# Side-chain swaps in a minibinder against a serine/threonine kinase from Crocosphaera chwakensis

Target sequence: MNFERLNRNKNTDYRKFRNCLANKNWYEADQETYQIMLKVANRVVEDYLTEEDINNFPTSDLMTINKLWVDYSQGKYGFSVQAEIYRSLGGTRNYEEKIWEIFCEQVGWCQAGRWLFYSEIFPNKVLQNTTTKGHLPVCFGGGWGIGGVLGMGGECLLSRQDLWK

Starting binder: MSIKEYFRRLLDNADLESDEEREEMLEELYERYRELKREYPGVPDRQFATQFRNMVRRYEWRRRNR

Backbone model:
Amino acid sequence: MNFERLNRNKNTDYRKFRNCLANKNWYEADQETYQIMLKVANRVVEDYLTEEDINNFPTSDLMTINKLWVDYSQGKYGFSVQAEIYRSLGGTRNYEEKIWEIFCEQVGWCQAGRWLFYSEIFPNKVLQNTTTKGHLPVCFGGGWGIGGVLGMGGECLLSRQDLWK
Amino acid sequence: MSIKEYFRRLLDNADLESDEEREEMLEELYERYRELKREYPGVPDRQFATQFRNMVRRYEWRRRNR
Repeated sequence: MNFERLNRNKNTDYRKFRNCLANKNWYEADQETYQIMLKVANRVVEDYLTEEDINNFPTSDLMTINKLWVDYSQGKYGFSVQAEIYRSLGGTRNYEEKIWEIFCEQVGWCQAGRWLFYSEIFPNKVLQNTTTKGHLPVCFGGGWGIGGVLGMGGECLLSRQDLWK
Repeated sequence: MSIKEYFRRLLDNADLESDEEREEMLEELYERYRELKREYPGVPDRQFATQFRNMVRRYEWRRRNR
């Protein structure tokens, strides 16, 4: 399994994702981020990432995804931007409900204690909130798949040391 | 994927100690699901996924910090 995953990762095509970012198609870029992560982790059928998948996610692919987000958003978006915010609140890989809620408020995924639906972040597939640092990626365009930041491994993803680089 | 299969996957990946805990969480998930369907009848089931994951994560956190 690891060998087949590594072989697929060597051939991961980032061109569509990069084009979405270059054209400021934020909804499509967020969708592509999720789909690429599923493909890299070999979870397309399951349509979610496990905590183990996040812990074992290849550094090269994670850093590529993050760099593209950071560069094309001029430092506004990206997992590393979110990780910095999360860590500044005292966040660790051990989930704490209050810290996670404050983090989600600061990145604009929650308002007044309520989680926004994906269709509220991207009404009519257009980004509503264009100003909040760390707002993207949200990663999960209406599928069941909540891997990454909002899902079952968000604190684990944002605590990865390689996101500091 | 159905809501039933989603809950099964969610609980299979959760840090729960027993089948009794798993059944209790499942009942709570279905209760919350019925509430969400009443409150947001036009929202597809899959958009509630964050609500369900947060419920399980809150439970895991409380258990670890008991």

All structures and binding outcomes described here were computed, and none came from an experiment.

## Trial 1

Binder arginine 53 was changed to threonine and arginine 57 to valine. Neither had definable contacts, since the starting binder could not be placed reliably on the target. Predicted binding was weaker than in the parent sequence, meaning the best design so far. The variant's placement was also uncertain, leaving the loss unexplained.

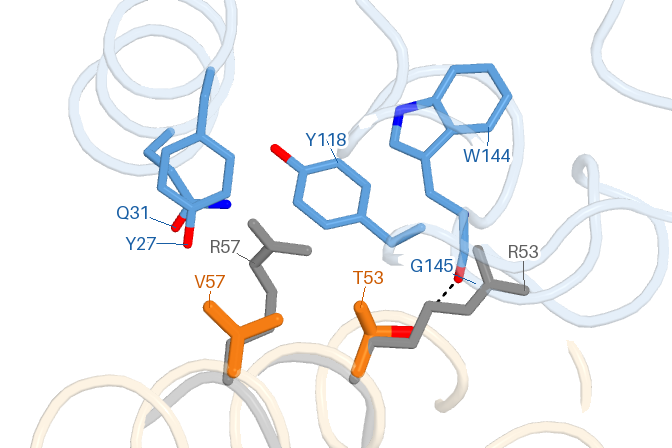
Arginine 53 to threonine and arginine 57 to valine near target Tyr118 and Trp144, with the old binder laid onto the new pose (old side chains gray, new ones orange, target residues blue). Here and below, any dashes link polar atoms that lie close in one sampled model; the discussion ignores those that don't recur across predictions.

## Trial 2

Binder arginine 58 was swapped to lysine and tryptophan 61 to phenylalanine, again without known contacts. The model suggested that binding was essentially unchanged. These conservative swaps left the binder's position unresolved and were not kept.

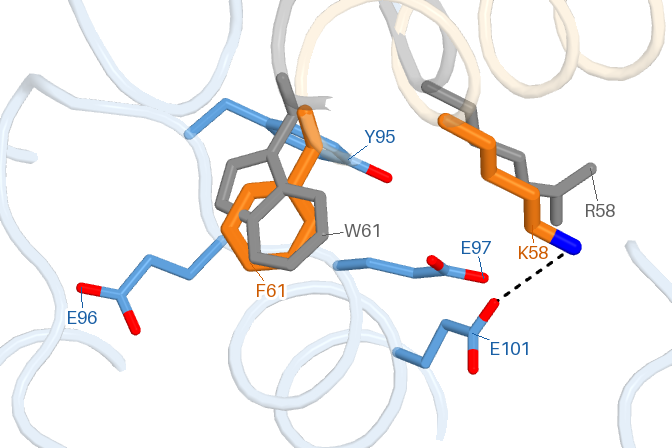
Arginine 58 to lysine and tryptophan 61 to phenylalanine, with target Tyr95, Glu97 and Glu101.

## Trial 3

Binder glutamine 47, in the third helix and without an established partner, was changed to glutamate. This made predicted binding stronger, and the variant became the parent sequence. The binder now had a defined position, with Glu47 against target Phe117, Tyr118 and Ser119. It hydrogen-bonded to the backbone of the latter two and to the Ser119 side chain. A carboxylate is a strong hydrogen-bond acceptor, which probably let it anchor the helix here.

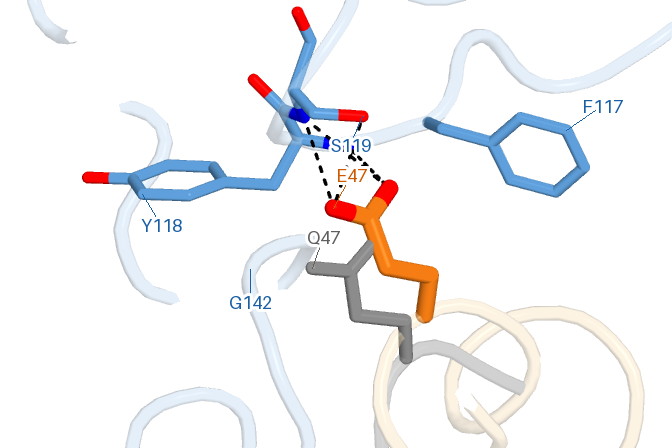
Glutamine 47 to glutamate, with target Phe117, Tyr118 and Ser119.

## Trial 4

Binder arginine 57 was changed to glutamine and arginine 58 to leucine. They had formed salt bridges with target Glu155 and Glu97, respectively. What followed was a large predicted impairment. The binder no longer had a dependable placement, plausibly because neutral side chains could not pair with this acidic surface.

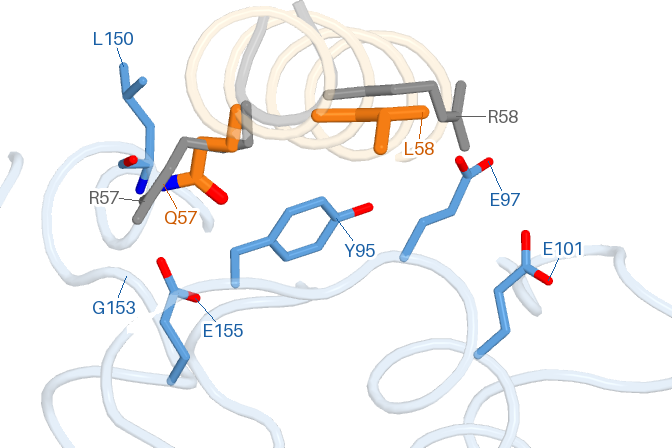
Arginine 57 to glutamine and arginine 58 to leucine near target Glu97 and Glu155, with the variant laid onto the earlier design's pose.

## Trial 5

Binder methionine 1, which lay against target Trp144, was swapped to glutamine, and glutamine 51, which grazed target Trp115, to histidine. Modeled binding was much weaker than in the parent sequence. The binding position became uncertain. Losing a nonpolar neighbor of Trp144 may have mattered, but the swaps could not be separated.

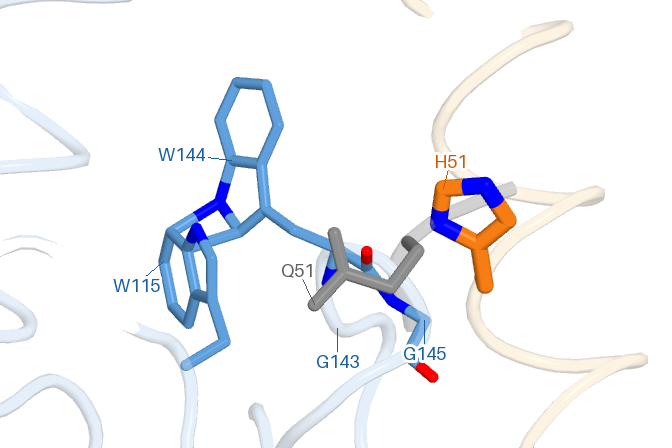
Glutamine 51 to histidine, with target Trp115 and Trp144.

## Trial 6

Binder alanine 49, resting on target Trp144 from the third helix, was changed to isoleucine. The modeled complex indicated looser binding. Ile49 met target Gly142 instead, and binder Arg57 gained a hydrogen bond to the target's Gly151 backbone. However, binder Met1 and Tyr6 lost target Trp144, and binder Thr50 lost target Trp115. In this parent sequence, the added bulk seemed to displace neighboring contacts.

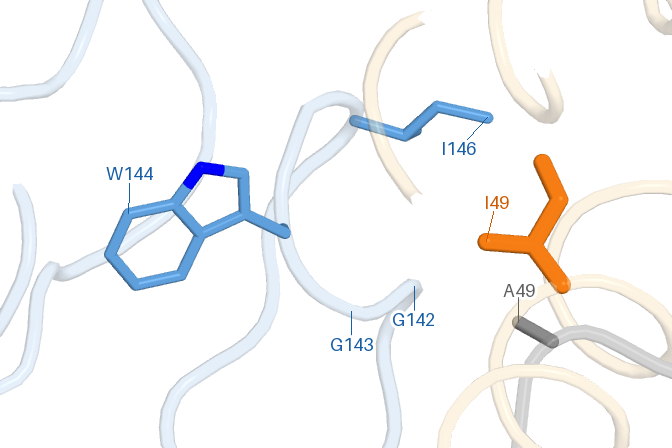
Alanine 49 to isoleucine, with target Gly142 and Trp144.

## Trial 7

Binder arginine 8 was swapped to lysine and arginine 53 to phenylalanine. The first had no lasting target contact, and the second only brushed target Leu150. The pair strengthened predicted binding and was carried forward. Lys8 remained unengaged, while Phe53 settled against target Gly151 and Met152, and binder Gln51 gained a hydrogen bond to the target's Trp115 backbone. A nonpolar ring beside methionine was the likelier source of the gain, though it was not tested alone.

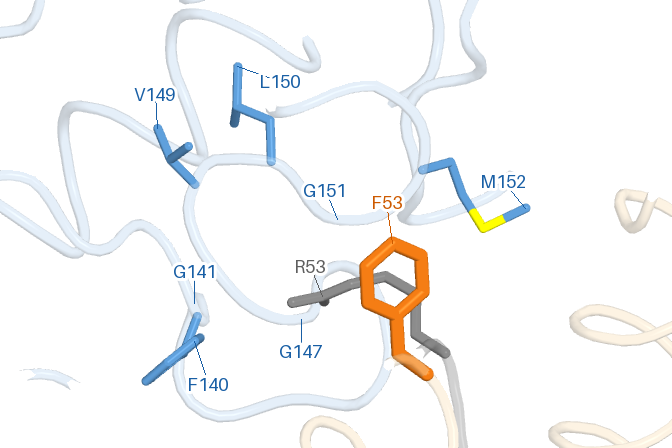
Arginine 53 to phenylalanine, with target Leu150, Gly151 and Met152.

## Trial 8

Binder glutamine 51 was changed to phenylalanine and phenylalanine 53 back to arginine. Gln51 had hydrogen-bonded to the backbone of target Trp115, and Phe53 had covered target Gly151 and Met152. The predicted result was impaired binding. Phe51 contacted target Phe117, Arg53 retained only Met152, and binder Arg9 reached target Glu46. These new contacts apparently did not repay the lost hydrogen bond and the ring at position 53.

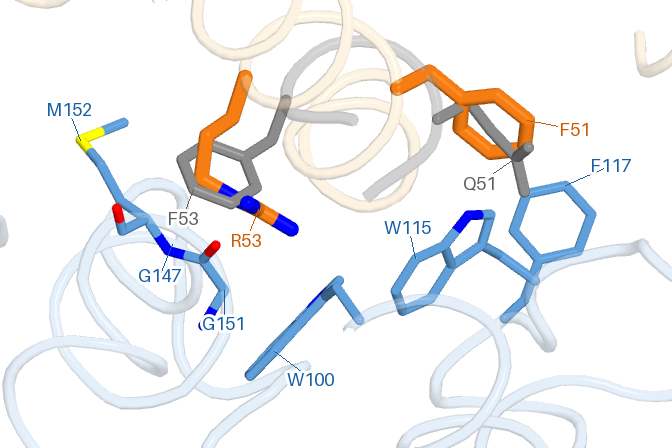
Glutamine 51 to phenylalanine and phenylalanine 53 to arginine, with target Trp115, Phe117, Gly151 and Met152.

## Trial 9

Binder glutamate 47, hydrogen-bonded to target Ser119, was swapped to alanine, and phenylalanine 53, against target Gly151 and Met152, to histidine. The variant was predicted to bind far more weakly than the parent sequence. It could not be positioned reliably. Alanine's side chain cannot accept hydrogen bonds and histidine is more polar than phenylalanine, so both swaps may have contributed.

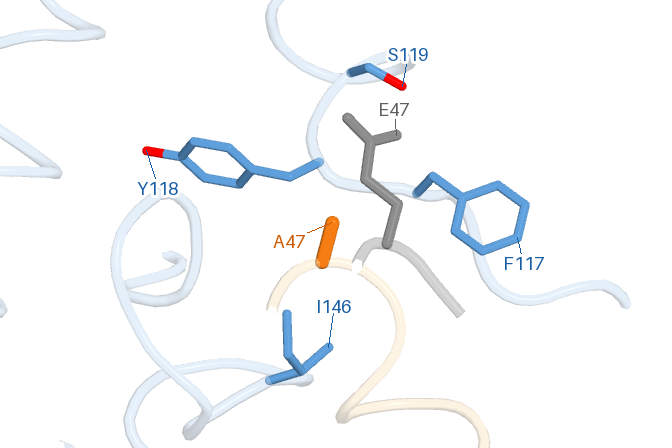
Glutamate 47 to alanine, with target Phe117, Tyr118 and Ser119.

## Trial 10

Binder arginine 57 was changed to leucine and tryptophan 61 to arginine. Both had touched target Tyr95; Arg57 also paired with target Glu155, and Trp61 extended over target Glu96 and Glu97. The model suggested that the swaps loosened binding. Both new residues kept Tyr95, and Arg61 took over the Glu155 salt bridge. The relocated charge probably could not make up for the broad surface of tryptophan.

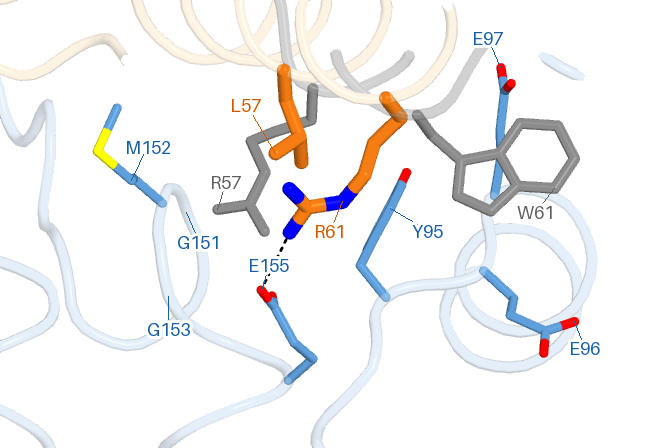
Arginine 57 to leucine and tryptophan 61 to arginine, with target Tyr95, Glu96, Glu97 and Glu155.

## Trial 11

Binder arginine 46 was swapped to glutamine and glutamate 47 to phenylalanine. Arg46 had run along target Gly142, Gly143 and Trp144, hydrogen-bonding to the Gly142 backbone, while Glu47 held target Ser119. The swaps made computed binding much weaker. No trustworthy placement remained, again consistent with a need for the carboxylate at position 47, although the shorter side chain at 46 may have shared the cost.

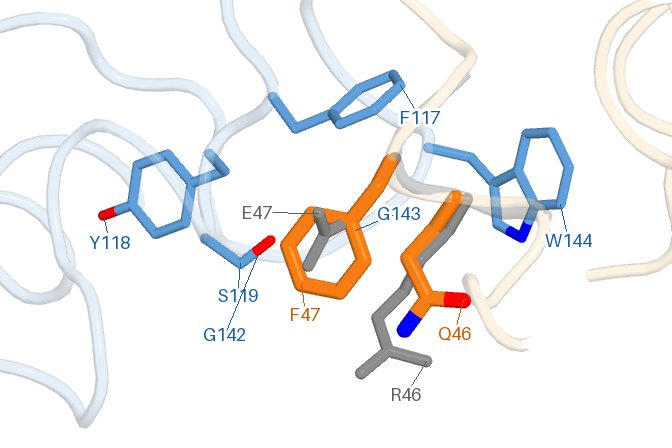
Arginine 46 to glutamine and glutamate 47 to phenylalanine near target Ser119, Gly142 and Trp144, with the variant laid onto the earlier design's pose.

## Trial 12

Binder alanine 49, now only marginally touching target Trp144, was again changed to isoleucine. No net effect on binding was predicted, and alanine was retained. Ile49 lay against Trp144, but binder Arg46 lost target Gly143, perhaps an even trade. The cost of this swap thus appeared to depend on the surrounding sequence.

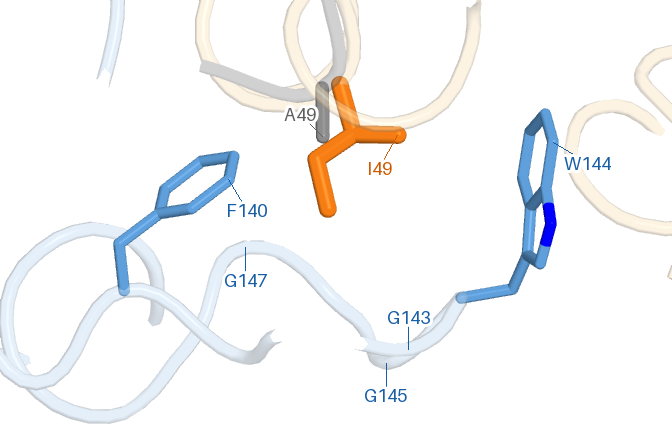
Alanine 49 to isoleucine, with target Gly143 and Trp144.

## Trial 13

Binder tyrosine 40, a loop residue against target Phe117, was swapped to glutamate, and arginine 64, which skimmed target Tyr95, to tyrosine. Predicted binding was far weaker than in the parent sequence. Glu40 still met Phe117, whereas Tyr64 found no stable partner. Around Phe117, binder Val43 and Glu47 gave way to Leu36 and Gln51. A charge beside this nonpolar ring may have unsettled the local fit.

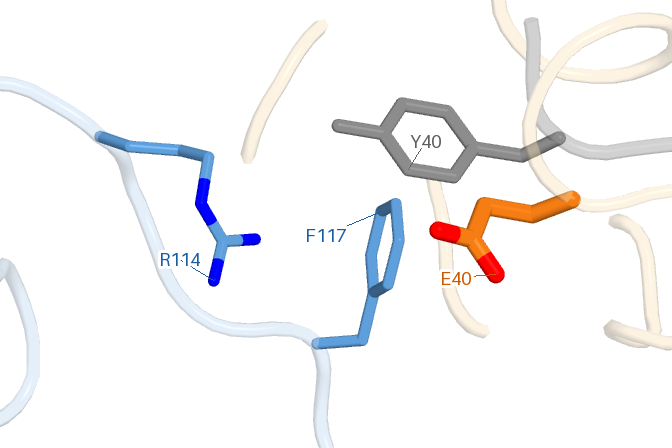
Tyrosine 40 to glutamate, with target Arg114 and Phe117.

## Trial 14

Binder tyrosine 40 was changed to phenylalanine and threonine 50 to alanine. They had rested on target Phe117 and Trp115, respectively. The modeled complex pointed to tighter binding, and both swaps were kept. Phe40 preserved the Phe117 contact, while Ala50 touched target Gly147 as well as Trp115. The smaller, helix-favoring alanine may have allowed a closer approach, though either swap could have supplied the gain.

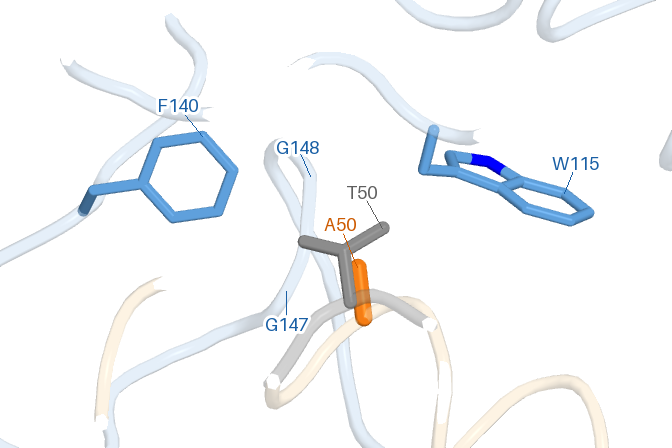
Threonine 50 to alanine, with target Trp115, Phe140 and Gly147.

## Trial 15

Binder arginine 46, beside target Gly143 and Trp144, was swapped to tyrosine, and phenylalanine 48, beside target Phe117, to methionine. Together they made predicted binding stronger, giving a new parent sequence. Tyr46 spanned target Gly142, Gly143 and Trp144, while Met48 scarcely reached Phe117. Binder Phe40 also gained target Arg114, and binder Ala50 gained target Phe140. Glycines leave the backbone exposed, which plausibly suited a flat ring, but neither swap was isolated.

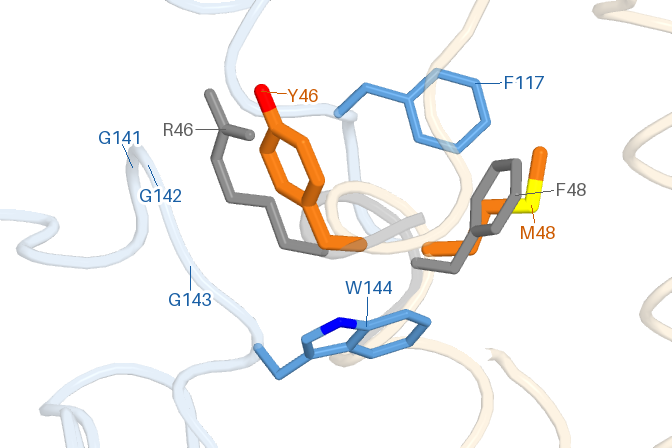
Arginine 46 to tyrosine and phenylalanine 48 to methionine, with target Phe117, Gly142, Gly143 and Trp144.

## Trial 16

Binder methionine 1 was changed to leucine and arginine 32 to glutamate. Met1 had lain on target Trp144 and hydrogen-bonded to it through its own backbone; Arg32 had grazed target Arg114. The predicted net effect was negligible, and the parent sequence stood. Leu1 kept both interactions, suggesting that another nonpolar side chain could serve. Glu32 made no persistent contact, and binder Ala50 lost target Phe140.

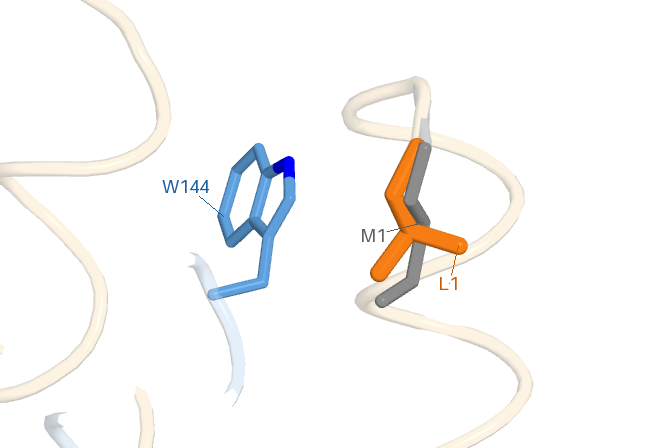
Methionine 1 to leucine, with target Trp144.

## Trial 17

Binder arginine 62, which formed a salt bridge from the third helix to target Glu97, was swapped to glutamate. Computed binding was much weaker than in the parent sequence. Glu62 sat close to Glu97, so this lone swap most likely turned attraction into repulsion.

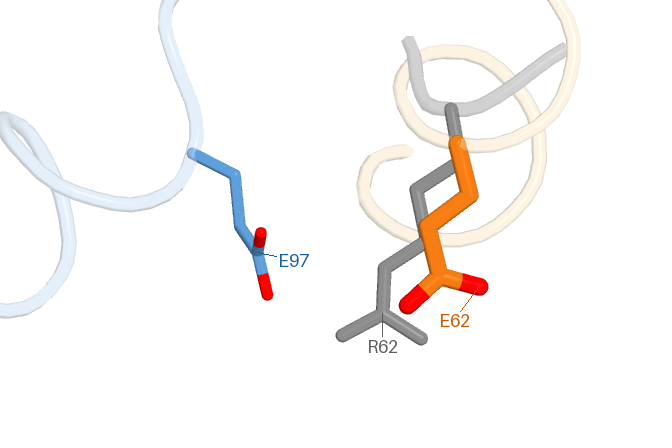
Arginine 62 to glutamate, with target Glu97.

## Trial 18

Binder glutamate 47 was changed to methionine and glutamine 51 to lysine. They had hydrogen-bonded to target Ser119 and the target's Trp115 backbone, respectively. The model suggested that binding loosened greatly. The binder's placement became unreliable, as with every replacement of Glu47, probably in part because methionine could not reproduce its hydrogen bonds.

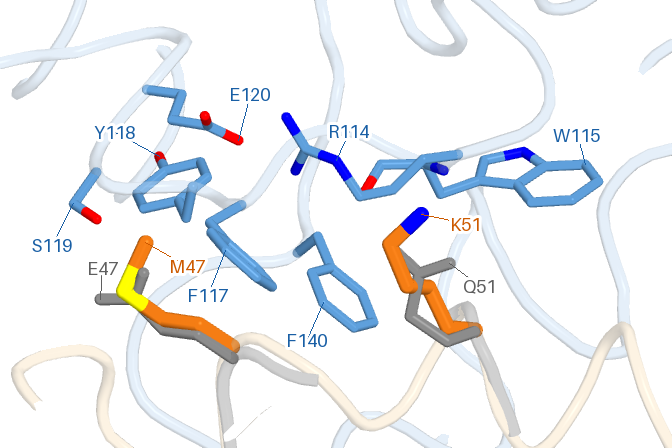
Glutamate 47 to methionine and glutamine 51 to lysine near target Trp115 and Ser119, with the variant laid onto the earlier design's pose.

## Trial 19

Binder glutamine 51, hydrogen-bonded to the target's Trp115 backbone, was swapped to tyrosine, and arginine 57, which touched target Tyr95 and paired with Glu155, to histidine. This made predicted binding far weaker. Tyr51 kept the hydrogen bond and lay against target Trp115 and Phe117. His57 kept Tyr95 but offered Glu155 only a hydrogen bond. Binder Arg9 gained a hydrogen bond to the target's Glu46 backbone, while binder Ala50 lost target Trp115 and binder Asn54 lost its hydrogen bond to target Trp100. The missing salt bridge and crowding near Trp115 were both plausible causes.

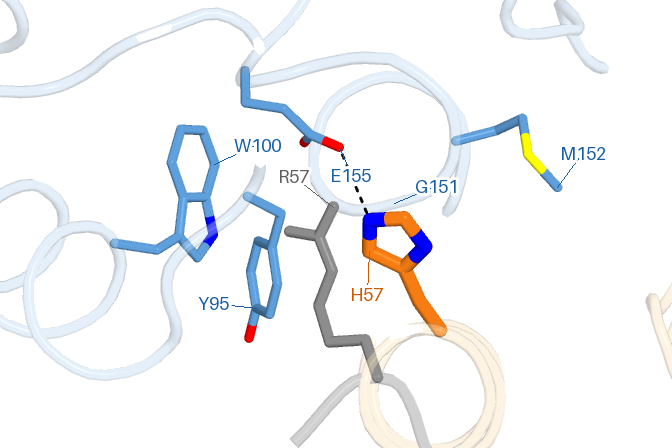
Arginine 57 to histidine, with target Tyr95, Trp100 and Glu155.

## The final design and the target's preferences

The best design came from trial 15 and also carried the swaps of trials 3, 7 and 14. It was predicted to bind far better than the start, with a well-defined interface.

Final binder: MSIKEYFKRLLDNADLESDEEREEMLEELYERYRELKREFPGVPDYEMAAQFFNMVRRYEWRRRNR

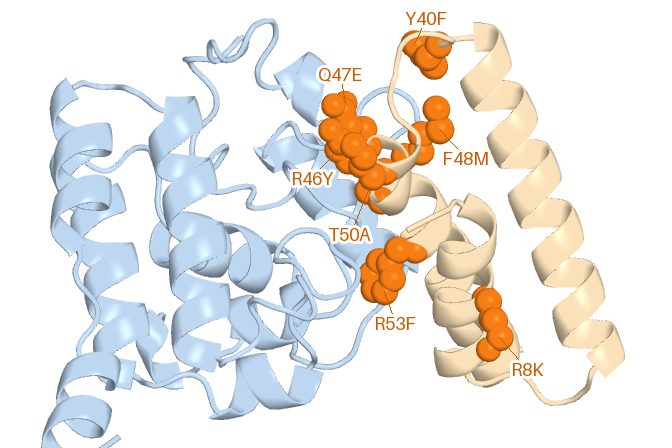
The whole final complex, with the target pale blue, the binder pale orange and side chains that differ from the start as orange spheres.

The predictions favored a binder whose third helix carried most of the interface. The clearest preference was for glutamate at binder position 47, hydrogen-bonded to target Ser119. Further along, they favored positive charge, with binder Arg57 facing target Glu155, Arg58 facing Glu97 and Glu101, and Arg62 facing Glu97. Binder Gln51 and Asn54 supplied neutral hydrogen bonds to the target's Trp115 backbone and Trp100.

Aromatic side chains were favored at binder position 40 against target Phe117, 46 along the glycines before Trp144, 53 against Met152, and 61 over Tyr95 to Glu97. Alanine suited binder position 50 and sufficed at 49, while binder Met1, Ile3 and Tyr6 gathered around target Trp144, with leucine tolerated at position 1.

The predictions argued against an acidic residue facing target Glu97 or at binder position 40, and against replacing binder Glu47, Gln51 or Arg57. Most of these preferences rested on paired swaps; the gain from Glu47 and the penalty for Glu62 were each seen in isolation.